The target is the putative exosome component CSL4 from Trypanosomatidae.

Target sequence: MSVAVTGTRVSPGAVLCGDGSLDDVRAGGGCFVRRRRVVASRLGVVQWAADGGEVAVLQPPANSNSAAAAVGPRPGAVVLVRVARVGRVGAHGEIIAVDGGWCGGGFRGVVRLEDIRPFRPSKNQLTPPPPAAAFQAGDVIAAVVISQSDVRQYQLSTIPEECGVLEATITVNNKVTRLLHIPGRRDAMYNPEDNTVHHRWCPLIPLP

Starting minibinder sequence: SREKNYKKIKKFIDKKYKEYKKNRKDYDKASGMLLFLLILSGSYSKEISEIFEELIKEFSKKLIEDFDEDYKEFVKKVQ

The predicted pose of the binder on its target:
Amino acid sequence: MSVAVTGTRVSPGAVLCGDGSLDDVRAGGGCFVRRRRVVASRLGVVQWAADGGEVAVLQPPANSNSAAAAVGPRPGAVVLVRVARVGRVGAHGEIIAVDGGWCGGGFRGVVRLEDIRPFRPSKNQLTPPPPAAAFQAGDVIAAVVISQSDVRQYQLSTIPEECGVLEATITVNNKVTRLLHIPGRRDAMYNPEDNTVHHRWCPLIPLP
Amino acid sequence: SREKNYKKIKKFIDKKYKEYKKNRKDYDKASGMLLFLLILSGSYSKEISEIFEELIKEFSKKLIEDFDEDYKEFVKKVQ
């Protein structure tokens, strides 16, 4: 368990606060909670609040601006979303990062059915797979912003090759298992414990 | 084999680093790319995940070095 002190330069994934302190520490800008640890989401400098109750990762204002979180992501920006709800016509979630920056204040995203994946109707399938075949609640997905639909609400797409489910879990017999990506396949992941296949819409990465 | 997997993953990560260098050191885009890689890598087999972790650490080190240089110049100008 690593604890980074104020002034330390860090990159995304650096552990700033371990599980033992999570209840006492709030994730500020440029970091977020993942797997019961506070981790950096951006390249920057660690800053602890004077009372030790909050940690953030700051950048100098010259080349990037965390105040962009107040304005929100622009079309074309890549966002990370934790899926909260999957309906019949789309999926909804909270934007937890914009190009590595933290989104404080409840930025929300919606991926509509037509924006989940490329779909061309055919004799064998006239309608696209449902949103539940792409995402489940709790998934962490990467998406691209199409447009802003309301204050702090954004229309997203997972069509681009770098978009889709990054991390997903499944519960079988009260055991939580992380699903693994299947090389060369965008439409499923697998449970390594029993080799069952589970529908998820994933990035296409040229990896084994 | 591990060697074959290492080469494929390294090629992919090196390509991402070259894209960063071409785009004027946009640290937020680089941060997004690293975060994407980090989260994605955790959803492969242990062997593949370990290779990702090694290469992400090297990539992160290069980015921190670039950032640290810019940060030192920024501090000088402010003080």

All structures and binding changes here are computed predictions rather than measurements.

## Mutant 1: S43M/Y44W

Is S43M/Y44W in the binder affinity-enhancing, affinity-reducing or affinity-neutral?

Prediction: Strongly affinity-reducing. At the end of helix 2, S43 hydrogen-bonds to the backbone of target L166. Methionine loses that bond and rests against target E167 and H181. In the following loop, Y44 touches target H181, while tryptophan also reaches P183, I205 and L207. The added contact apparently does not compensate, though either substitution could be responsible. The starting design remains the parent.

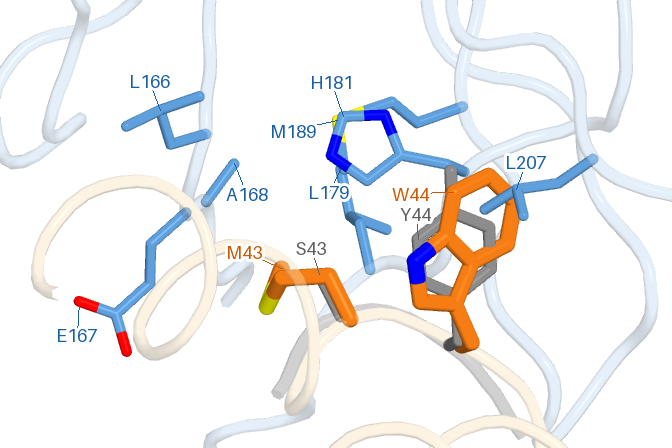
S43M/Y44W near target L166, E167, H181 and L207, with old side chains gray, new ones orange and target residues blue. Each close-up shows one of several predicted models, with close polar atoms joined by dashes; some don't hold up in repeat predictions, and the text doesn't count them.

## Mutant 2: S31D/G42H

Does S31D/G42H make the binder–target association less stable?

Prediction: Yes, less stable. Both sites lie in helix 2. Aspartate 31 keeps serine's hydrogen bond to the target L43 backbone, adds one to Q59 and meets P12 and G100. Histidine 42 bonds through its backbone to target R178, which glycine only grazes. However, binder L35 loses target F32 and S41, so the new bonds may come at the expense of nearby packing. The parent stays.

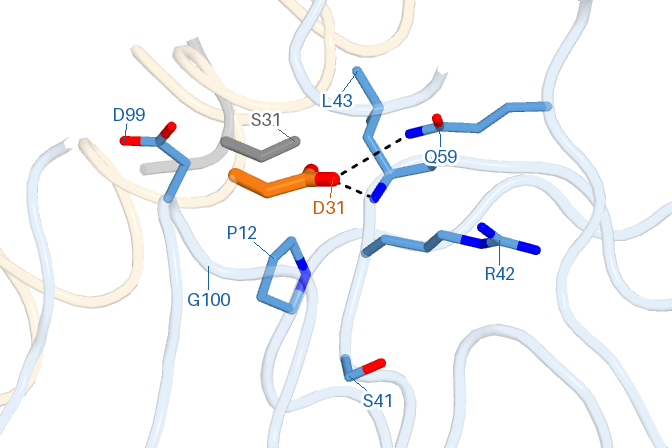
S31D with target P12, R42, L43, Q59 and G100.

## Mutant 3: K29E/L35A

Is K29E/L35A likely to gain or lose affinity?

Prediction: Likely to lose a great deal. In the parent's helix 2, K29 merely brushes target D99, whereas L35 nestles against target F32, S41 and L80. The mutant cannot be placed reliably on the target. Removing leucine's hydrophobic bulk is the likelier cause, although the charge reversal is not tested alone. Neither is kept.

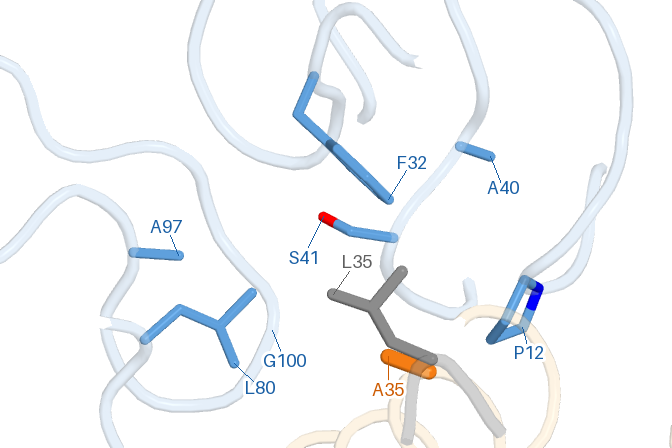
L35A with target P12, F32, S41 and L80.

## Mutant 4: F12L/S43N

Is binding enhanced by F12L/S43N?

Prediction: No, diminished. In helix 1, F12 lies against target I205 and P206, but leucine scarcely reaches I205. Asparagine 43 preserves serine's hydrogen bonds to target L166 and H181 and adds one to R178. This suggests that the missing aromatic ring is the cost. The parent is unchanged.

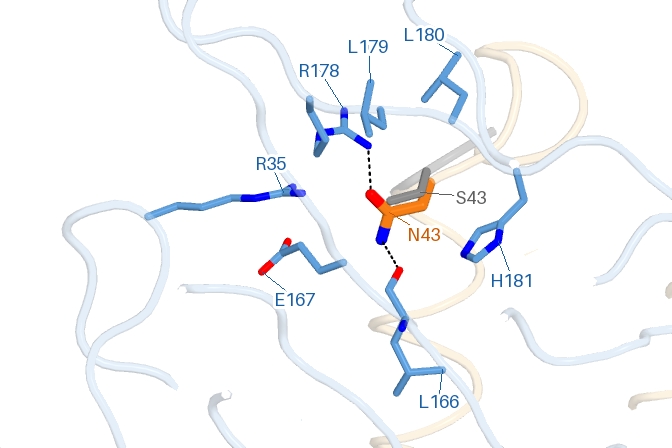
S43N with target L166, E167, R178 and H181.

## Mutant 5: D28Y/S60K

True or false: D28Y/S60K binds less tightly than the parent.

Prediction: False; binding is roughly equal. In helix 2, D28 forms a salt bridge with target R42 and a hydrogen bond to Q59, which tyrosine exchanges for packing against Q59, S66 and G101. In helix 3, lysine 60 touches target S11 without serine's hydrogen bond. These polar links seem replaceable, but the mutant is not adopted.

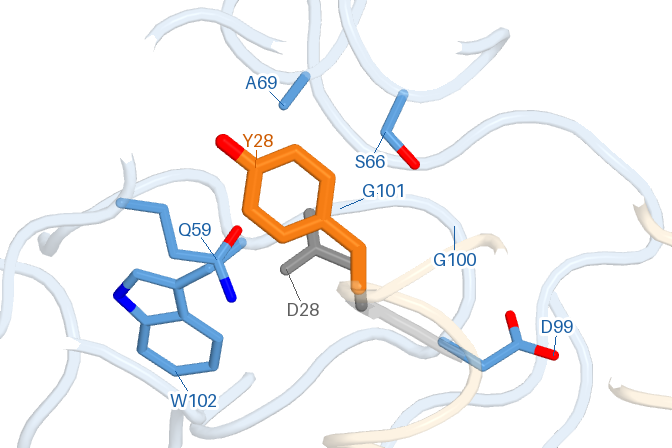
D28Y with target Q59, S66 and G101.

## Mutant 6: S43Y/Y44H

Does S43Y/Y44H count as affinity-enhancing, affinity-reducing or affinity-neutral?

Prediction: Affinity-reducing, by a wide margin. The parent's S43 and Y44 both engage target H181, while the mutant has no dependable bound arrangement to inspect. As in the first mutant, a large loss accompanies replacement of Y44, hinting that this tyrosine matters, though position 43 changes both times. The parent stays.

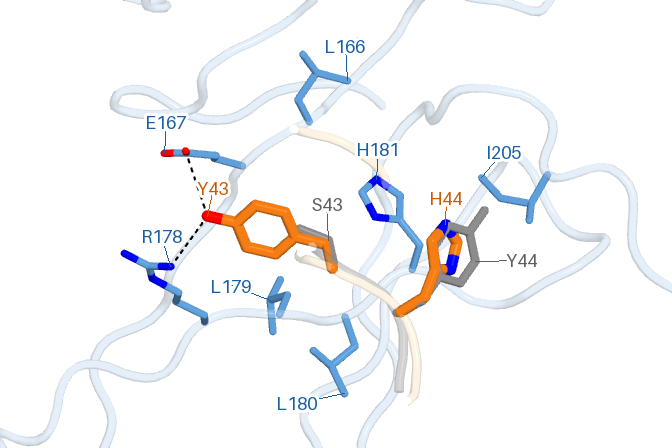
S43Y/Y44H with target L166, R178, H181 and I205.

## Mutant 7: K8F/G42S

Does K8F/G42S destabilise the association?

Prediction: No, it becomes more stable. In helix 1, phenylalanine 8 meets target P208 as lysine does, offering a ring well suited to proline. Serine 42 turns glycine's marginal contact into hydrogen bonds with target R34 and R35, plus a backbone bond to R178. A small hydroxyl plausibly suits this arginine cluster, although the credit cannot be divided. This mutant becomes the parent.

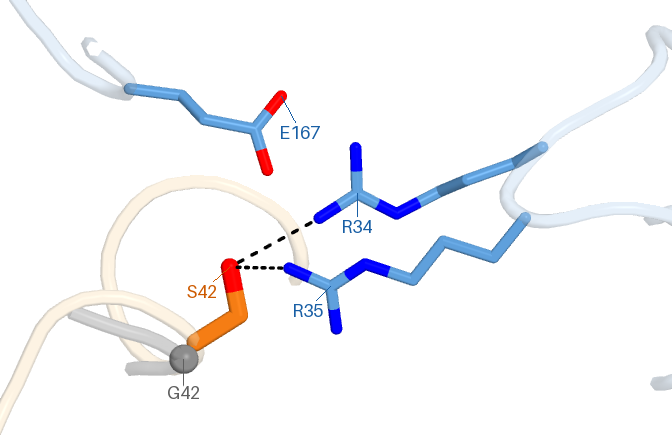
G42S with target R34, R35 and E167.

## Mutant 8: K4R/S43H

Should K4R/S43H be expected to gain or lose affinity?

Prediction: Neither; affinity probably holds. In helix 1, arginine 4 keeps lysine's contact with target P208. Histidine 43 gives up the hydrogen bond to target L166, but leans on E167 and R178 and retains the backbone bond to H181. Position 43 therefore seems able to accept a larger residue. Neither substitution is carried forward.

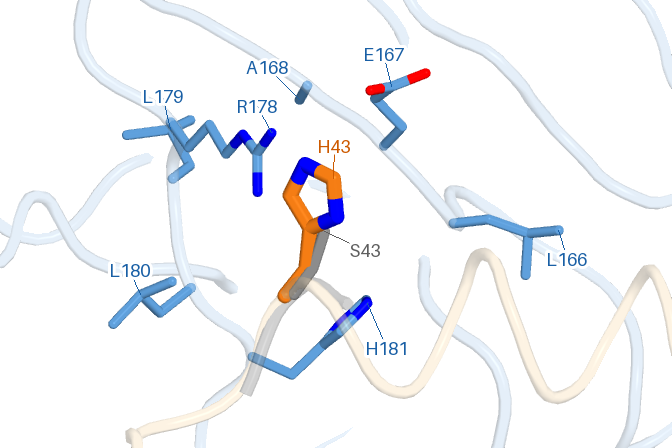
S43H with target L166, E167, R178 and H181.

## Mutant 9: I9A/F36L

Does I9A/F36L enhance binding?

Prediction: No, binding is greatly diminished. In the parent, I9 of helix 1 touches target L207, and F36 of helix 2 sits against target A142, E162 and L166. The mutant's placement is too uncertain to assign contacts. Both substitutions shrink hydrophobic side chains, which may leave the interface underfilled. Both are discarded.

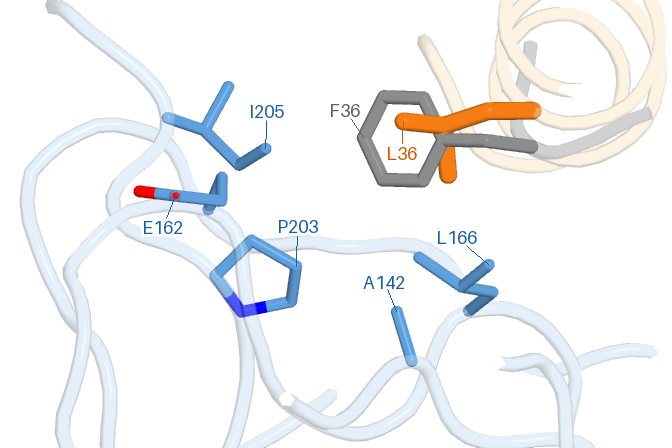
F36L with target A142, E162, L166 and P203.

## Mutant 10: F36M/Q79E

True or false: F36M/Q79E holds the target less tightly than the parent does.

Prediction: False; the two are about equal. Methionine 36 retains target A142 and L166, suggesting that a flexible hydrophobic chain can stand in for the ring. At the binder's C-terminus, Q79 hardly meets the target, while glutamate forms a salt bridge with target R9. Binder K16 loses its bridge to target E162, so gains and losses may cancel. The parent stays.

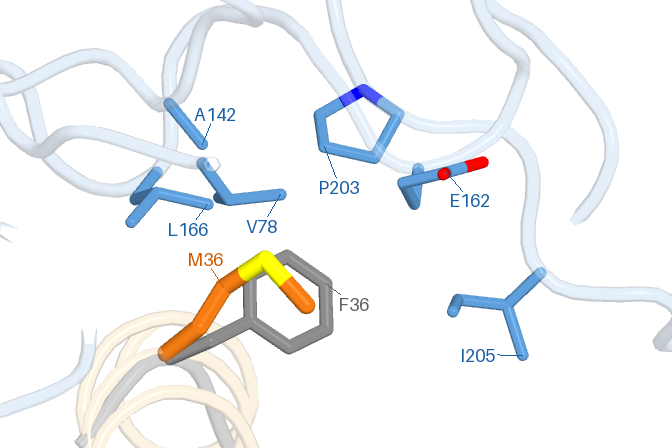
F36M with target A142, E162, L166 and P203.

## Mutant 11: D28E/I39E

Which describes D28E/I39E: affinity-enhancing, affinity-reducing or affinity-neutral?

Prediction: Sharply affinity-reducing. In this parent's helix 2, D28 makes a backbone hydrogen bond with target G100, and I39 rests on target L166. No trustworthy complex emerges for the mutant. Since D28E conserves charge, placing a carboxylate against the target's leucine is the more plausible problem. Neither substitution is kept.

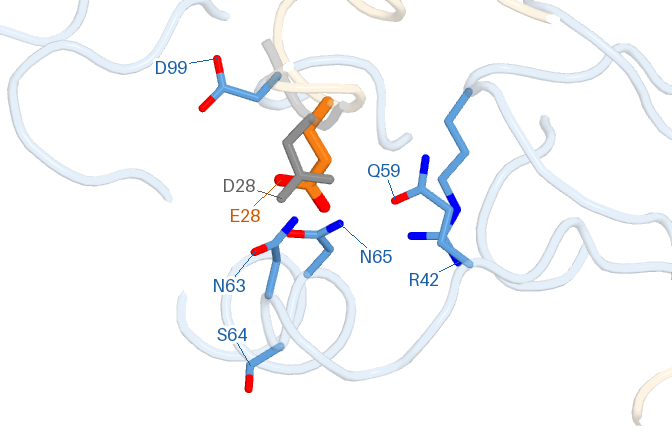
D28E with target R42, Q59 and D99.

## Mutant 12: S31D/D68L

Is the association less stable with S31D/D68L?

Prediction: Yes, much less stable. The parent's S31 bonds to the backbone of target L43, and D68 in helix 3 pairs with target R9, a salt bridge leucine cannot form. The mutant's contacts remain unresolved. Both mutants carrying S31D fare worse, so aspartate may be unwelcome there, but it never appears alone. The parent is retained.

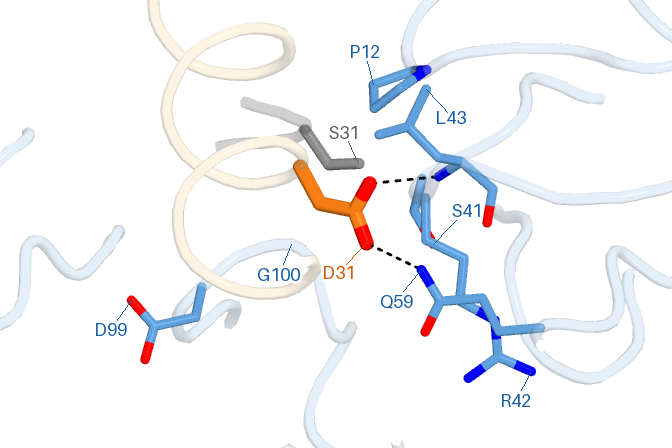
S31D with target R42, L43, Q59 and D99.

## Mutant 13: N5Y/L38Y

Is affinity likely to rise or fall with N5Y/L38Y?

Prediction: Likely to rise. In helix 1, tyrosine 5 settles against target P208, which asparagine only skims. In helix 2, tyrosine 38 keeps leucine's contact with target G13 and extends to R34 and V39. Binder L35 also regains target S41. Both rings appear to cover surface that the shorter residues miss. This mutant becomes the parent.

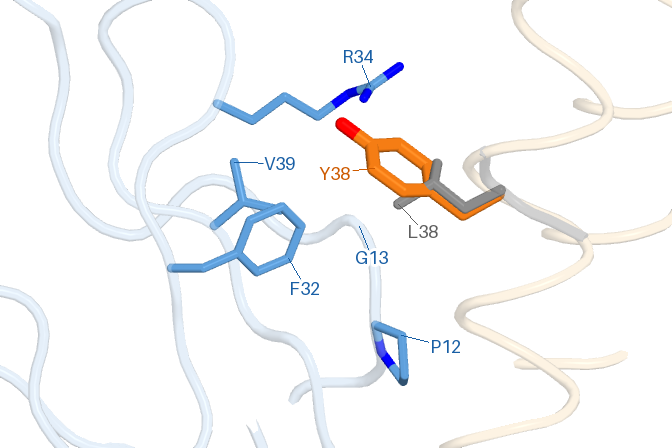
L38Y with target G13, R34 and V39.

## Mutant 14: K4Q/L35R

Is binding enhanced in the K4Q/L35R mutant?

Prediction: No, diminished. Glutamine 4 largely loses lysine's contact with target P208. Arginine 35 keeps target P12 and L80, reaches G100 and W102 and bonds to the D99 backbone, but abandons F32 and S41. Together with the L35A mutant, this suggests a preference for leucine's hydrophobic fit. The parent stays.

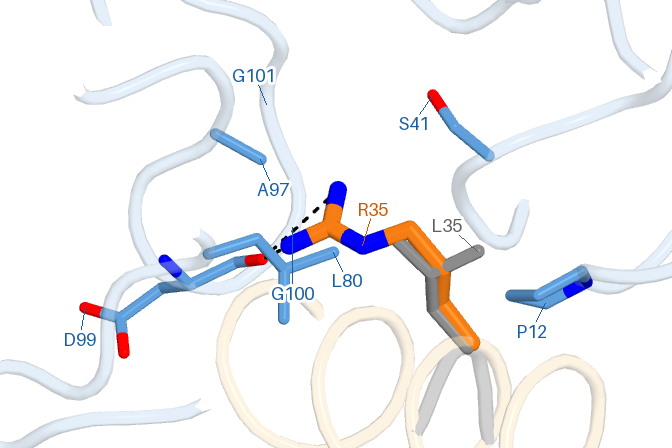
L35R with target P12, S41, L80, D99 and G100.

## Mutant 15: F8K/Y38L

True or false: F8K/Y38L binds more weakly than the parent.

Prediction: True, it binds more weakly. Both substitutions restore starting residues. Lysine 8 shifts from target P208 to P206 and L207, and leucine 38 touches target P12 in place of G13, R34 and V39. At least one of the two rings probably contributes, and both are retained.

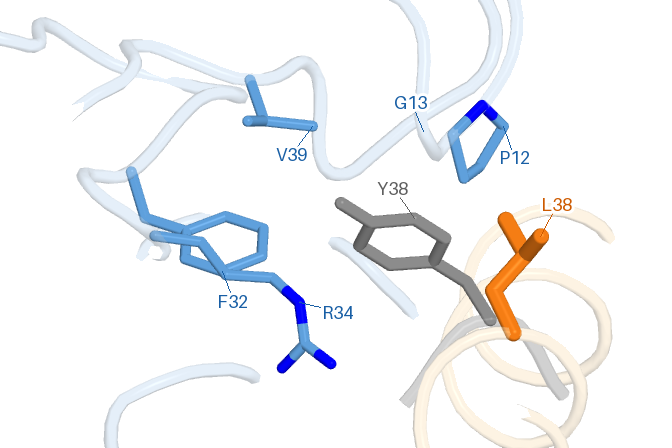
Y38L with target P12, G13, R34 and V39.

## What does this target want from a binder?

The best design is mutant 13, which carries N5Y/K8F/L38Y/G42S and is predicted to bind far better than the starting design.

Final sequence: SREKYYKFIKKFIDKKYKEYKKNRKDYDKASGMLLFLYILSSSYSKEISEIFEELIKEFSKKLIEDFDEDYKEFVKKVQ

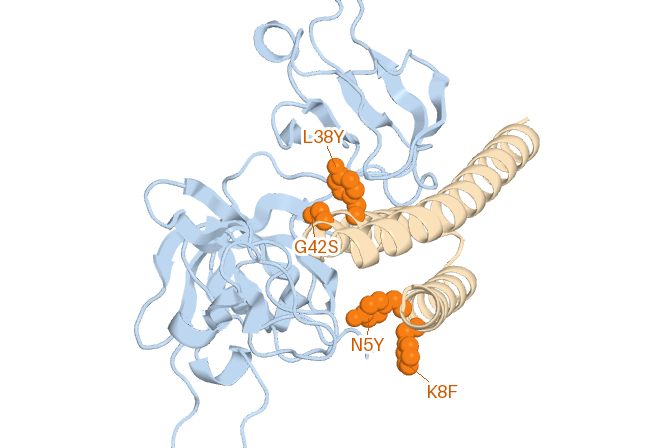
The final complex, with the target pale blue, the binder pale orange and side chains that differ from the start as orange spheres.

The predictions favor a hydrophobic face on binder helix 2: leucine at 35 against target F32 and L80, phenylalanine or methionine at 36, and nonpolar residues at 39 and 40 against target L166. Alongside it, they favor tyrosine at 38 and serine at 42, both reaching target R34. On helix 1, aromatic residues at 5, 8 and 12, with isoleucine at 9, cover the target stretch from I205 to P208. On helix 3, D68 pairs with target R9, while the unvaried binder residues F67, Y71 and F74 meet target P60.

Binder positions 28, 43 and 60 tolerate some change. The predictions argue against trimming the hydrophobic contacts, putting charge at 31, 35 or 39, or replacing Y44 or D68. Because every mutant carries two substitutions, each preference for a single position remains an inference.